The target was the biofilm growth-associated repressor, a bacterial transcriptional regulator. Its site consisted mostly of helices and the loops joining them, and the binder was an antibody Fv with a heavy chain (HC) and a light chain (LC).

Target sequence: MKQATDFKLDPMDAAATEAAELLKALSNPGRLRILCALVPGEMSVGDLETALGASQSYVSGQLLRLRNEGLVSCTRDGRNIRYHLADPRVRPLLERIYDIFCPVP

Starting Fv: VH: QVQLVQSGAEVKKPGASVKVSCKASGYTFTFFLINWMRQAPGQGLEWMGWIWVKYGITKYADKFQGRVTFTLDTSISTAYMELSRLRSDDTAVYYCARPLGRSLLLLAYWGQGTLVTVSS VL: DVVMTQSPLSLPVTLGQPASISCRSSQSLELGDDTSYLHWYLQKPGQSPQLLIYKASNRLSGVPDRFSGSGSGTDFTLKISRVEAEDVGVYYCMQSVQLPLTFGQGTKLEIK

Predicted structure:
């Protein structure tokens, strides 16, 4: 005899799915470092190369992935492209991650 | 005990430059941004920008872009703010500040201020 | 730029009485959680600003419990339950949700 299962999606299941997708986007150290660098303000690719100690191609590739996931956005100022955080959940989350891994006495 | 100790008051003529120092102690200098603010006599506070000490990356408020420069001497845990082409409305107390630990932009620790007077 | 508007700009208060200072922003200071990036400072006469309340309602360690902050979105309030002589000075709200960092005009609290 087959028991009816709970098919009802409660709001916590939807929130867990959304949180998991966000955490998946953050699960790469390079992407996480880019997002952390953008917390104090917008940055160019060159600024991010300096902050990460990484090549332009690596940084640009990670930015493309973050933009496709809606976590960063860019504005053009002439020939300069500046990136900023686009998901308002990211900054508070990163501040708590920073607190855990980079404590200050 | 976190401390930011700034250089003393300065009197300058219009057209000159001023360089204010901010010496940090009681923490690892490279772990935090240094923000710069100013306050004209009887007026409110105005953010000038920050320097990310670890990377040397700077942000300047648009109003000061082209006239202000932030620099560092990490060997003596000191940040500098230089303002060029001074005019009388640059008369103000200039402050450096460091964020509260976990927040990068929450200004918790302030220097004592440096009065810069610009007069002919 | 986020415009921060304080009221009143001048606040004479009798010792031991409550005081209330309002801060309004031109846009929401909330991000994707319930965090409001609104902070309160006191500048005592002749001193640099000192942080009192951060993220709308959190007292910095060492700040007396007669100070409290509240509000969300665009409207925030600093309250002092019983004003003491050491509370004299200019109170500023500041937002850190985006650059440039911006301050309110200040509220001068004085004993009448």
């Amino acid at each position: 005899m087959k028991q009816a299962t709970d098919f009802k999606l409660d709001p916590m299941d939807a929130a867990a799915t959304e949180a998991a997708e966000l955490l998946k986007a953050l699960s790469n150290p390079g992407r996480l470092r880019i997002l952390c660098a953008l917390v104090p303000g917008e940055m160019s690719v060159g600024d991010l190369e300096t902050a990460l100690g990484a090549s332009q191609s690596y940084v640009s590739g990670q930015l493309l992935r973050l933009r496709n996931e809606g976590l960063v956005s860019c504005t053009r100022d002439g020939r300069n492209i500046r990136y900023h955080l686009a998901d308002p959940r990211v900054r508070p989350l990163l501040e708590r991650i920073y607190d855990i891994f980079c404590p200050v006495p | 005990q976190v401390q930011l100790v700034q250089s003393g008051a300065e009197v300058k003529k219009p057209g000159a430059s001023v360089k204010v120092s901010c010496k940090a102690s009681g923490y690892t200098f490279t772990f935090f941004l240094i923000n710069w603010m100013r306050q004209a006599p009887g007026q409110g506070l105005e953010w000038m920008g920050w320097i990310w000490v670890k990377y040397g990356i700077t942000k300047y408020a648009d109003k000061f872009q082209g006239r202000v420069t932030f620099t560092l001497d990490t060997s003596i845990s000191t940040a500098y703010m230089e303002l060029s082409r001074l005019r009388s409305d640059d008369t103000a107390v200039y402050y450096c500040a460091r964020p509260l630990g976990r927040s990068l932009l929450l200004l918790a620790y302030w220097g004592q201020g440096t009065l810069v007077t610009v007069s002919s | 730029d986020v415009v921060m508007t304080q009221s009143p700009l001048s606040l004479p208060v009798t010792l031991g009485q409550p005081a209330s200072i309002s801060c309004r922003s031109s846009q929401s200071l909330e991000l994707g959680d319930d965090t409001s990036y609104l902070h309160w400072y006191l500048q005592k006469p002749g001193q640099s600003p000192q942080l009192l309340i951060y993220k709308a309602s959190n007292r910095l360690s060492g700040v007396p419990d007669r100070f409290s902050g509240s509000g969300s979105g665009t409207d925030f309030t600093l309250k002092i339950s019983r004003v003491e002589a050491e509370d004299v000075g200019v109170y500023y709200c500041m937002q850190s949700v985006q650059l440039p960092l911006t301050f309110g005009q200040g509220t001068k609290l004085e004993i009448k």

Numbering is sequential along each chain shown. Binder residues carry HC or LC, and unprefixed residues belong to the target. All structures and binding effects here were computed from a prediction of the interface, and none was measured.

In the starting model, HC L33, HC W50, HC W52, HC L104 and HC L105 gathered around the target's loop residue P40, while the LC engaged P88, R91, P92 and E95. Each mutant was compared with the parent sequence, meaning the best design up to that point.

On the matter of HC F32S, predicted binding was essentially unaffected, and the parent sequence was kept. Neither side chain at this CDR-H1 position held a steady target contact. HC R98, HC G101 and HC Y109 picked up contacts with the target's terminal P105, without evident benefit.

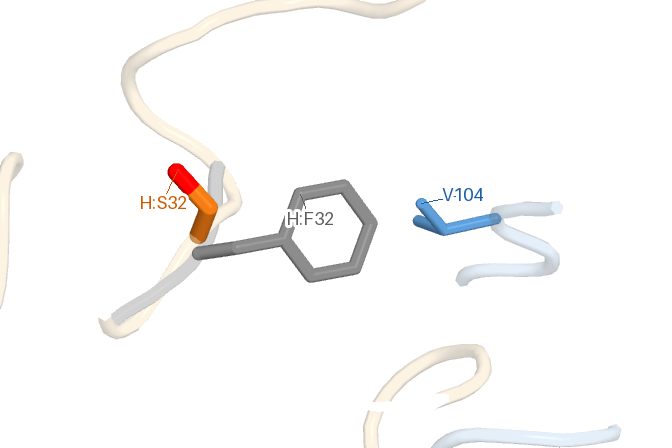
HC F32S is shown with target V104, with the old side chain gray, the new one orange and the target blue. These views use one predicted model apiece and draw its polar contacts as dashes; a bond that most other predictions lack is treated as absent in the text.

The thing to know about LC G32W/Y37K/L99D is that it greatly weakened the predicted interaction and was dropped. In CDR-L1, LC G32 had made a backbone hydrogen bond with P88, while LC Y37 lay against R91 and hydrogen-bonded to E95. LC L99 in CDR-L3 had only grazed P40 and G41. The mutant could not be placed reliably on the target. A lysine beside R91 may have been repelled, but no single mutation could be blamed.

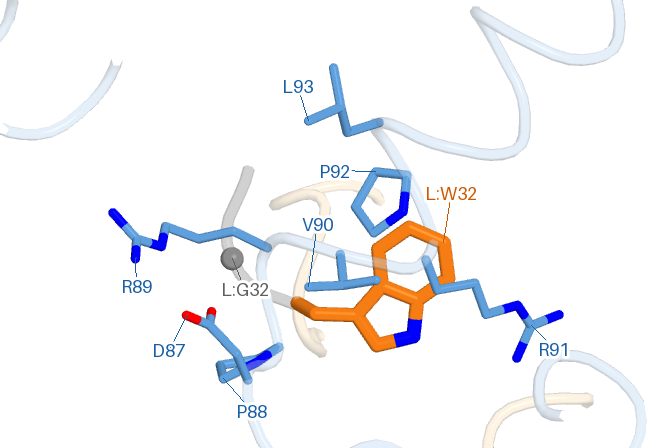
LC G32W is shown with the target stretch from D87 to L93.

With HC K59S/LC Y37E/LC V97W, the Fv was expected to bind far worse, so the parent sequence stood. HC K59 in CDR-H2 had only brushed E42, and LC V97 in CDR-L3 had bonded to R91 through its backbone. No dependable complex emerged. One plausible contributor was the exchange of the LC Y37 ring, a partner of R91 and E95, for an acid that would repel E95.

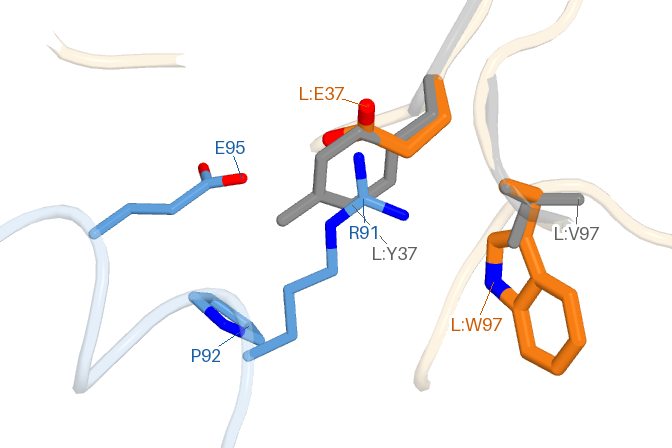
LC Y37E/V97W is shown with target R91, P92 and E95.

The HC W50V mutant fell far short of the parent sequence in predicted binding and was discarded. This CDR-H2 tryptophan had covered P40 and M43 and hydrogen-bonded to the P40 backbone. Valine has neither the broad face nor the side-chain donor, which probably explains why this mutation alone left the binding mode uncertain.

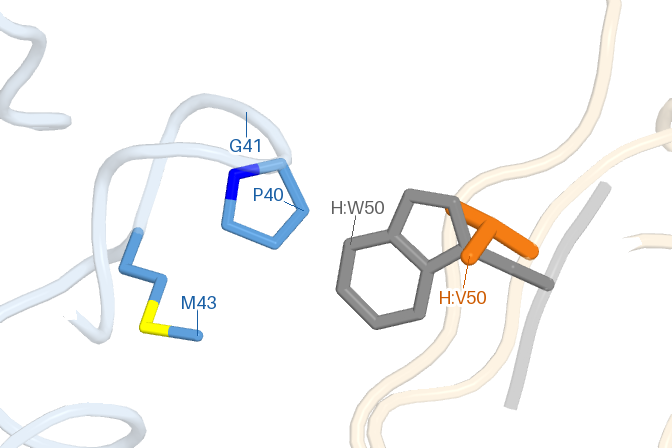
HC W50V is shown with target P40, G41 and M43.

HC S103L was strongly favorable for predicted binding and entered the parent sequence. The CDR-H3 serine had scarcely reached E95, whereas leucine nestled among C36, V39, L94, E95 and Y98. Burying a nonpolar side chain in this largely hydrophobic pocket was the likely source of the gain. Elsewhere, HC K59 formed a salt bridge with D47, and HC R102 settled against Y98.

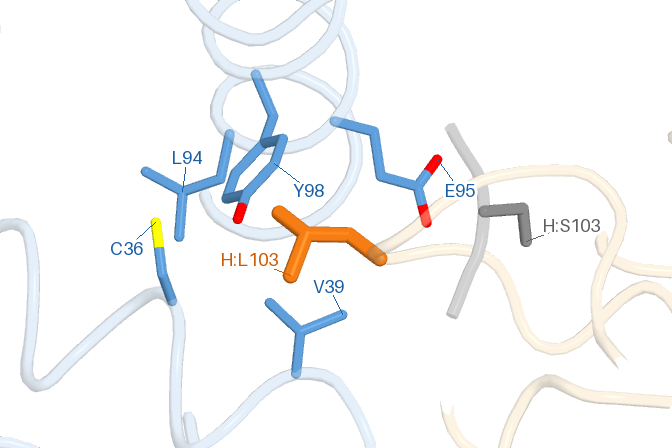
HC S103L is shown with target C36, V39, L94, E95 and Y98.

As for HC K59W/LC L31W/LC T35W, modelled binding suffered badly, and the mutant was set aside. HC K59 had been bonding to the E42 backbone and pairing with D47. In CDR-L1, LC L31 had rested on P88, R91 and P92, with LC T35 at the edge of P92. Three tryptophans may have crowded the interface while removing a charge pair, but there was no trustworthy structure to check.

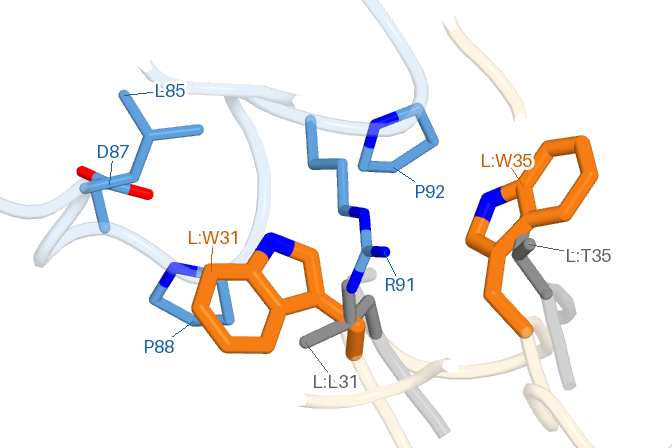
LC L31W/T35W is shown with target L85, D87, P88, R91 and P92.

The main point about HC K59Y/LC L31N/LC L99Y is that it sharply weakened the computed interaction and was not retained. Tyrosine could not reproduce the HC K59 salt bridge to D47, asparagine put a polar group where LC L31 had met P88 and P92, and LC L99Y added bulk near P40 and G41. Any of these could have contributed, as the mutant's position on the target was unresolved.

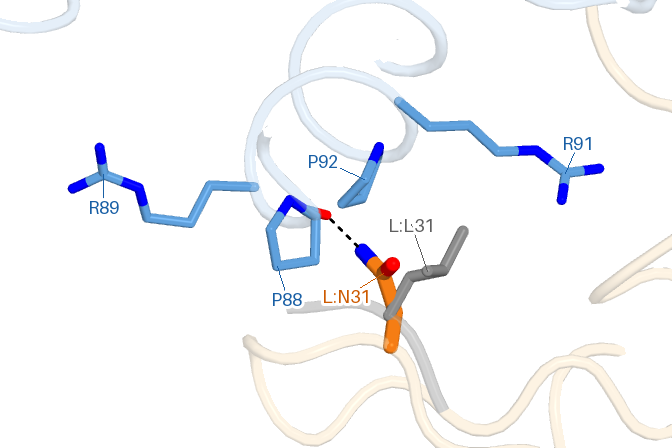
LC L31N is shown with target P88, R89, R91 and P92.

With HC Y55F, the Fv was predicted to bind about equally well, and tyrosine stayed. The CDR-H2 ring touched A51 before the mutation and both T50 and A51 afterward, suggesting that the hydroxyl contributed little.

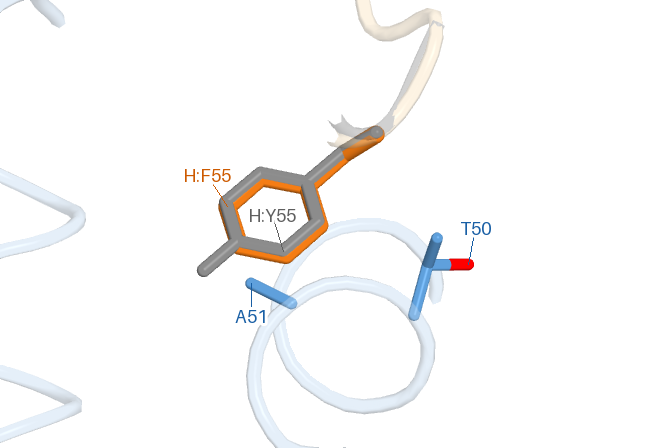
HC Y55F is shown with target T50 and A51.

The LC S96D mutant was predicted to outbind the parent sequence and replaced it. This CDR-L3 position kept its backbone hydrogen bond to R91, and the new carboxylate added a salt bridge to the same arginine. Giving the side chain a partner of its own probably accounted for the improvement.

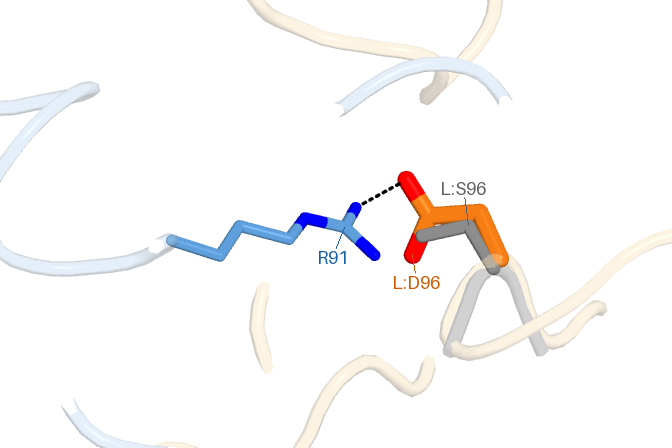
LC S96D is shown with target R91.

HC L104R was roughly neutral for computed binding and was not adopted. By this stage the CDR-H3 leucine lay against E95. Arginine preserved that contact and added salt bridges to E95 and D99, whose value may have been offset by the cost of stripping water from the charges.

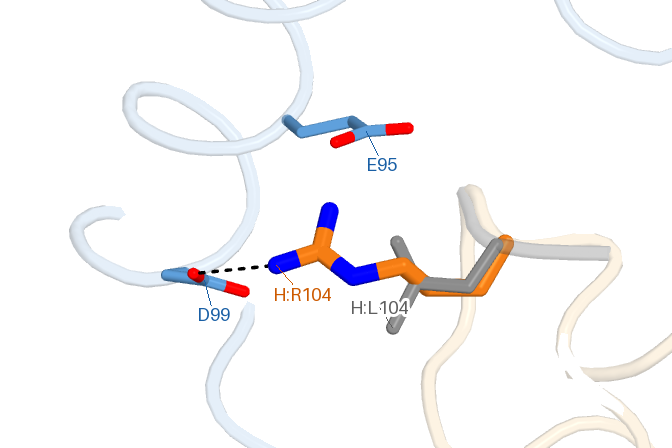
HC L104R is shown with target E95 and D99.

In the case of HC L104V, predicted binding hardly changed, so leucine remained. The smaller valine still reached E95. With leucine, arginine and valine performing alike, the position appeared tolerant of both size and charge.

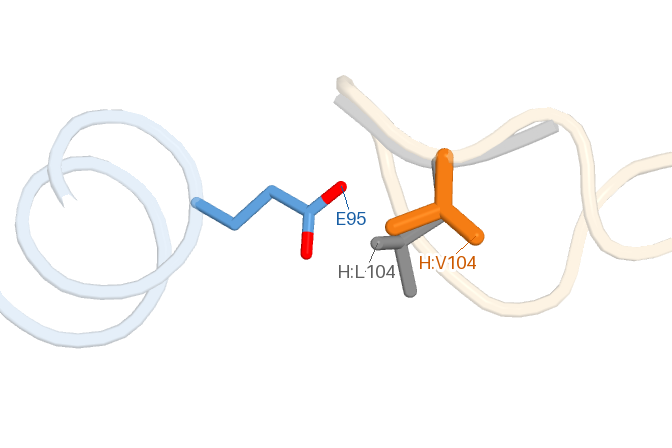
HC L104V is shown with target E95.

What mattered about HC W52Y/LC K55D/LC D96E was that it severely weakened the modelled interaction, and it was rejected. HC W52 in CDR-H2 had spanned A37, P40 and M43, LC K55 in CDR-L2 had paired with E95, and LC D96 with R91. The mutant gave no credible binding mode. Charge reversal beside E95 was a natural suspect, though the smaller ring and the longer acid were not tested separately.

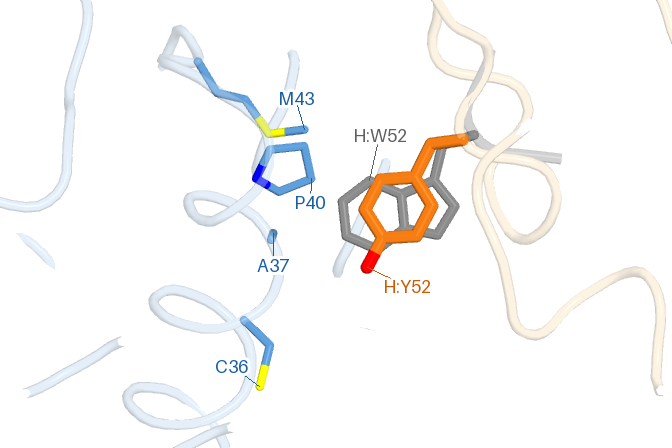
HC W52Y is shown with target C36, A37, P40 and M43.

Given HC L103S/L104I/L105F, the Fv was expected to bind much worse, and the parent sequence kept its CDR-H3. HC S103 lost the leucine's hold on C36, V39, L94 and Y98, HC I104 no longer met E95, and HC F105 stayed on P40. HC Y55 gained contacts with T50 and the A51 backbone, while HC F32 lost one it had acquired with target V104. Emptying the pocket was probably a major cost, since the opposite mutation had helped so much alone.

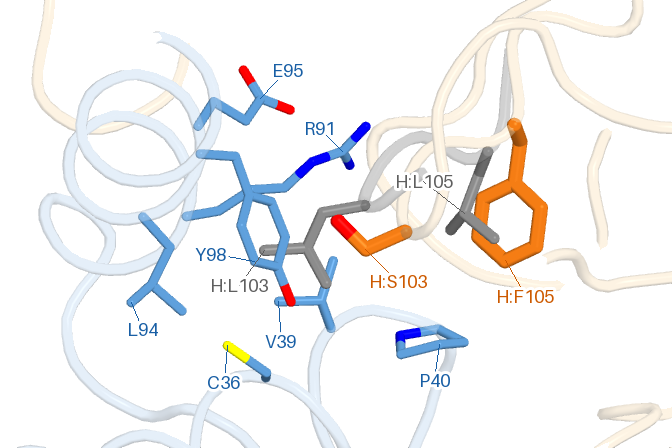
HC L103S/L105F is shown with target C36, V39, P40, R91, L94, E95 and Y98.

The HC I57L mutant roughly matched the parent sequence in predicted binding and was not carried forward. Both isomers at this CDR-H2 position lay against M43, D47 and T50, so the branching of the side chain seemed unimportant.

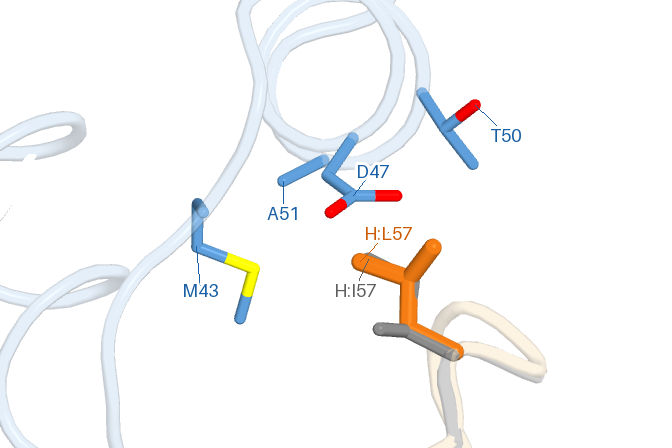
HC I57L is shown with target M43, D47, T50 and A51.

LC D96T was unfavorable for predicted binding, and aspartate was kept. Threonine preserved the backbone hydrogen bond to R91 but gave up the salt bridge with nothing in exchange, which likely explained the decline.

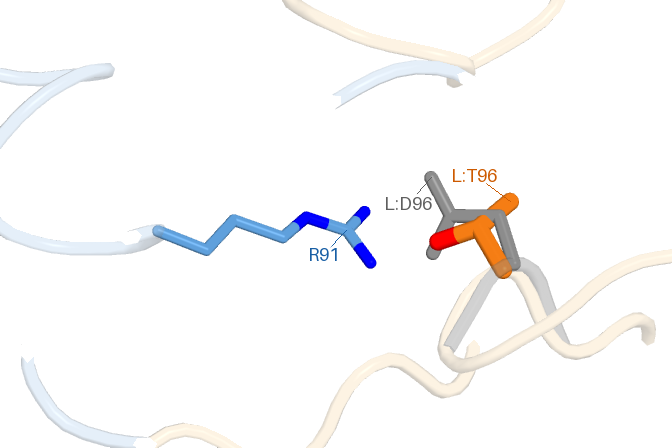
LC D96T is shown with target R91.

On the matter of HC L106V/LC D33G/LC D96Y, computed binding improved, and all three mutations were kept. LC Y96 lost the salt bridge but retained the backbone bond to R91, and it now lay against P40 and hydrogen-bonded to that residue's backbone. LC D33G removed a CDR-L1 contact with P92, while HC position 106 in CDR-H3 had no steady contact before or after. HC K59 also gained contact with M43 and HC L105 with V39, as HC L104 left E95. The tyrosine offered a plausible explanation, but its share of the gain was not isolated.

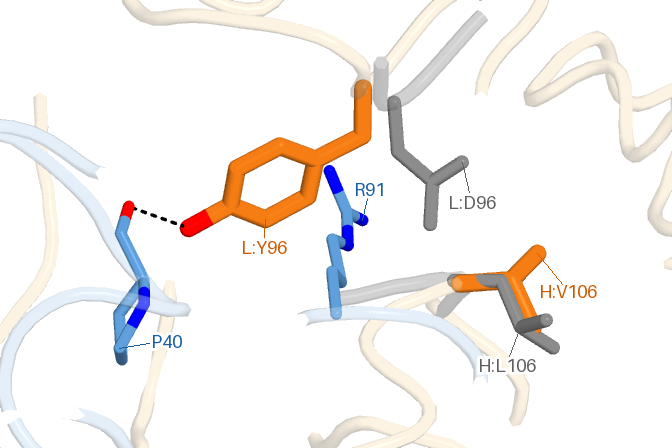
LC D96Y/HC L106V is shown with target P40 and R91.

That mutant was the best of the series, with far better predicted binding than the starting Fv. It differed from the start by HC S103L/L106V and LC D33G/S96Y.

Final Fv: VH: QVQLVQSGAEVKKPGASVKVSCKASGYTFTFFLINWMRQAPGQGLEWMGWIWVKYGITKYADKFQGRVTFTLDTSISTAYMELSRLRSDDTAVYYCARPLGRLLLVLAYWGQGTLVTVSS VL: DVVMTQSPLSLPVTLGQPASISCRSSQSLELGGDTSYLHWYLQKPGQSPQLLIYKASNRLSGVPDRFSGSGSGTDFTLKISRVEAEDVGVYYCMQYVQLPLTFGQGTKLEIK

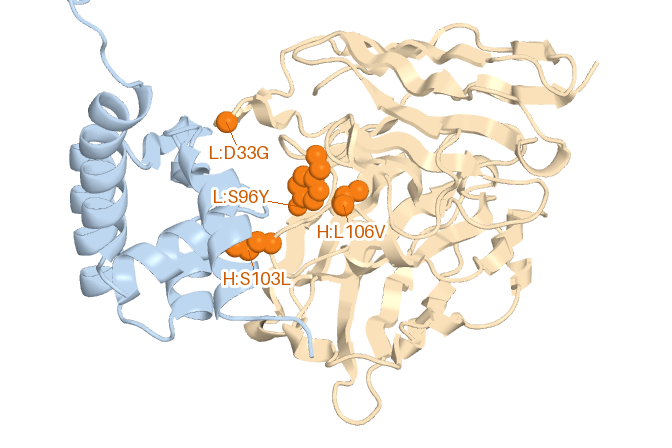
The final complex is shown with the target pale blue, the binder pale orange and the side chains that differ from the start as orange spheres.

Overall, the predictions favored a binder that enclosed P40 and M43 with large aromatics at HC 50 and HC 52, supported on P40 by leucines at HC 33 and HC 105. They also favored leucine at HC 103 to fill the pocket lined by C36, V39, L94 and Y98. Single mutations gave the firmest evidence for HC W50 and HC L103. LC 96 did best with a side chain that made its own contact, either aspartate to R91 or, alongside two other mutations, tyrosine to P40.

The preferred designs also kept LC L31 and LC G32 at P88, LC Y37 and LC K55 at E95, and HC K59 at D47, although these were only varied in combination. HC 32, HC 55, HC 57 and HC 104 tolerated the single mutations tried, and extra salt bridges from HC 104 brought no clear gain. The predictions argued against small side chains at HC 50 and HC 103 and, less certainly, against tryptophans in CDR-L1 or acids facing E95.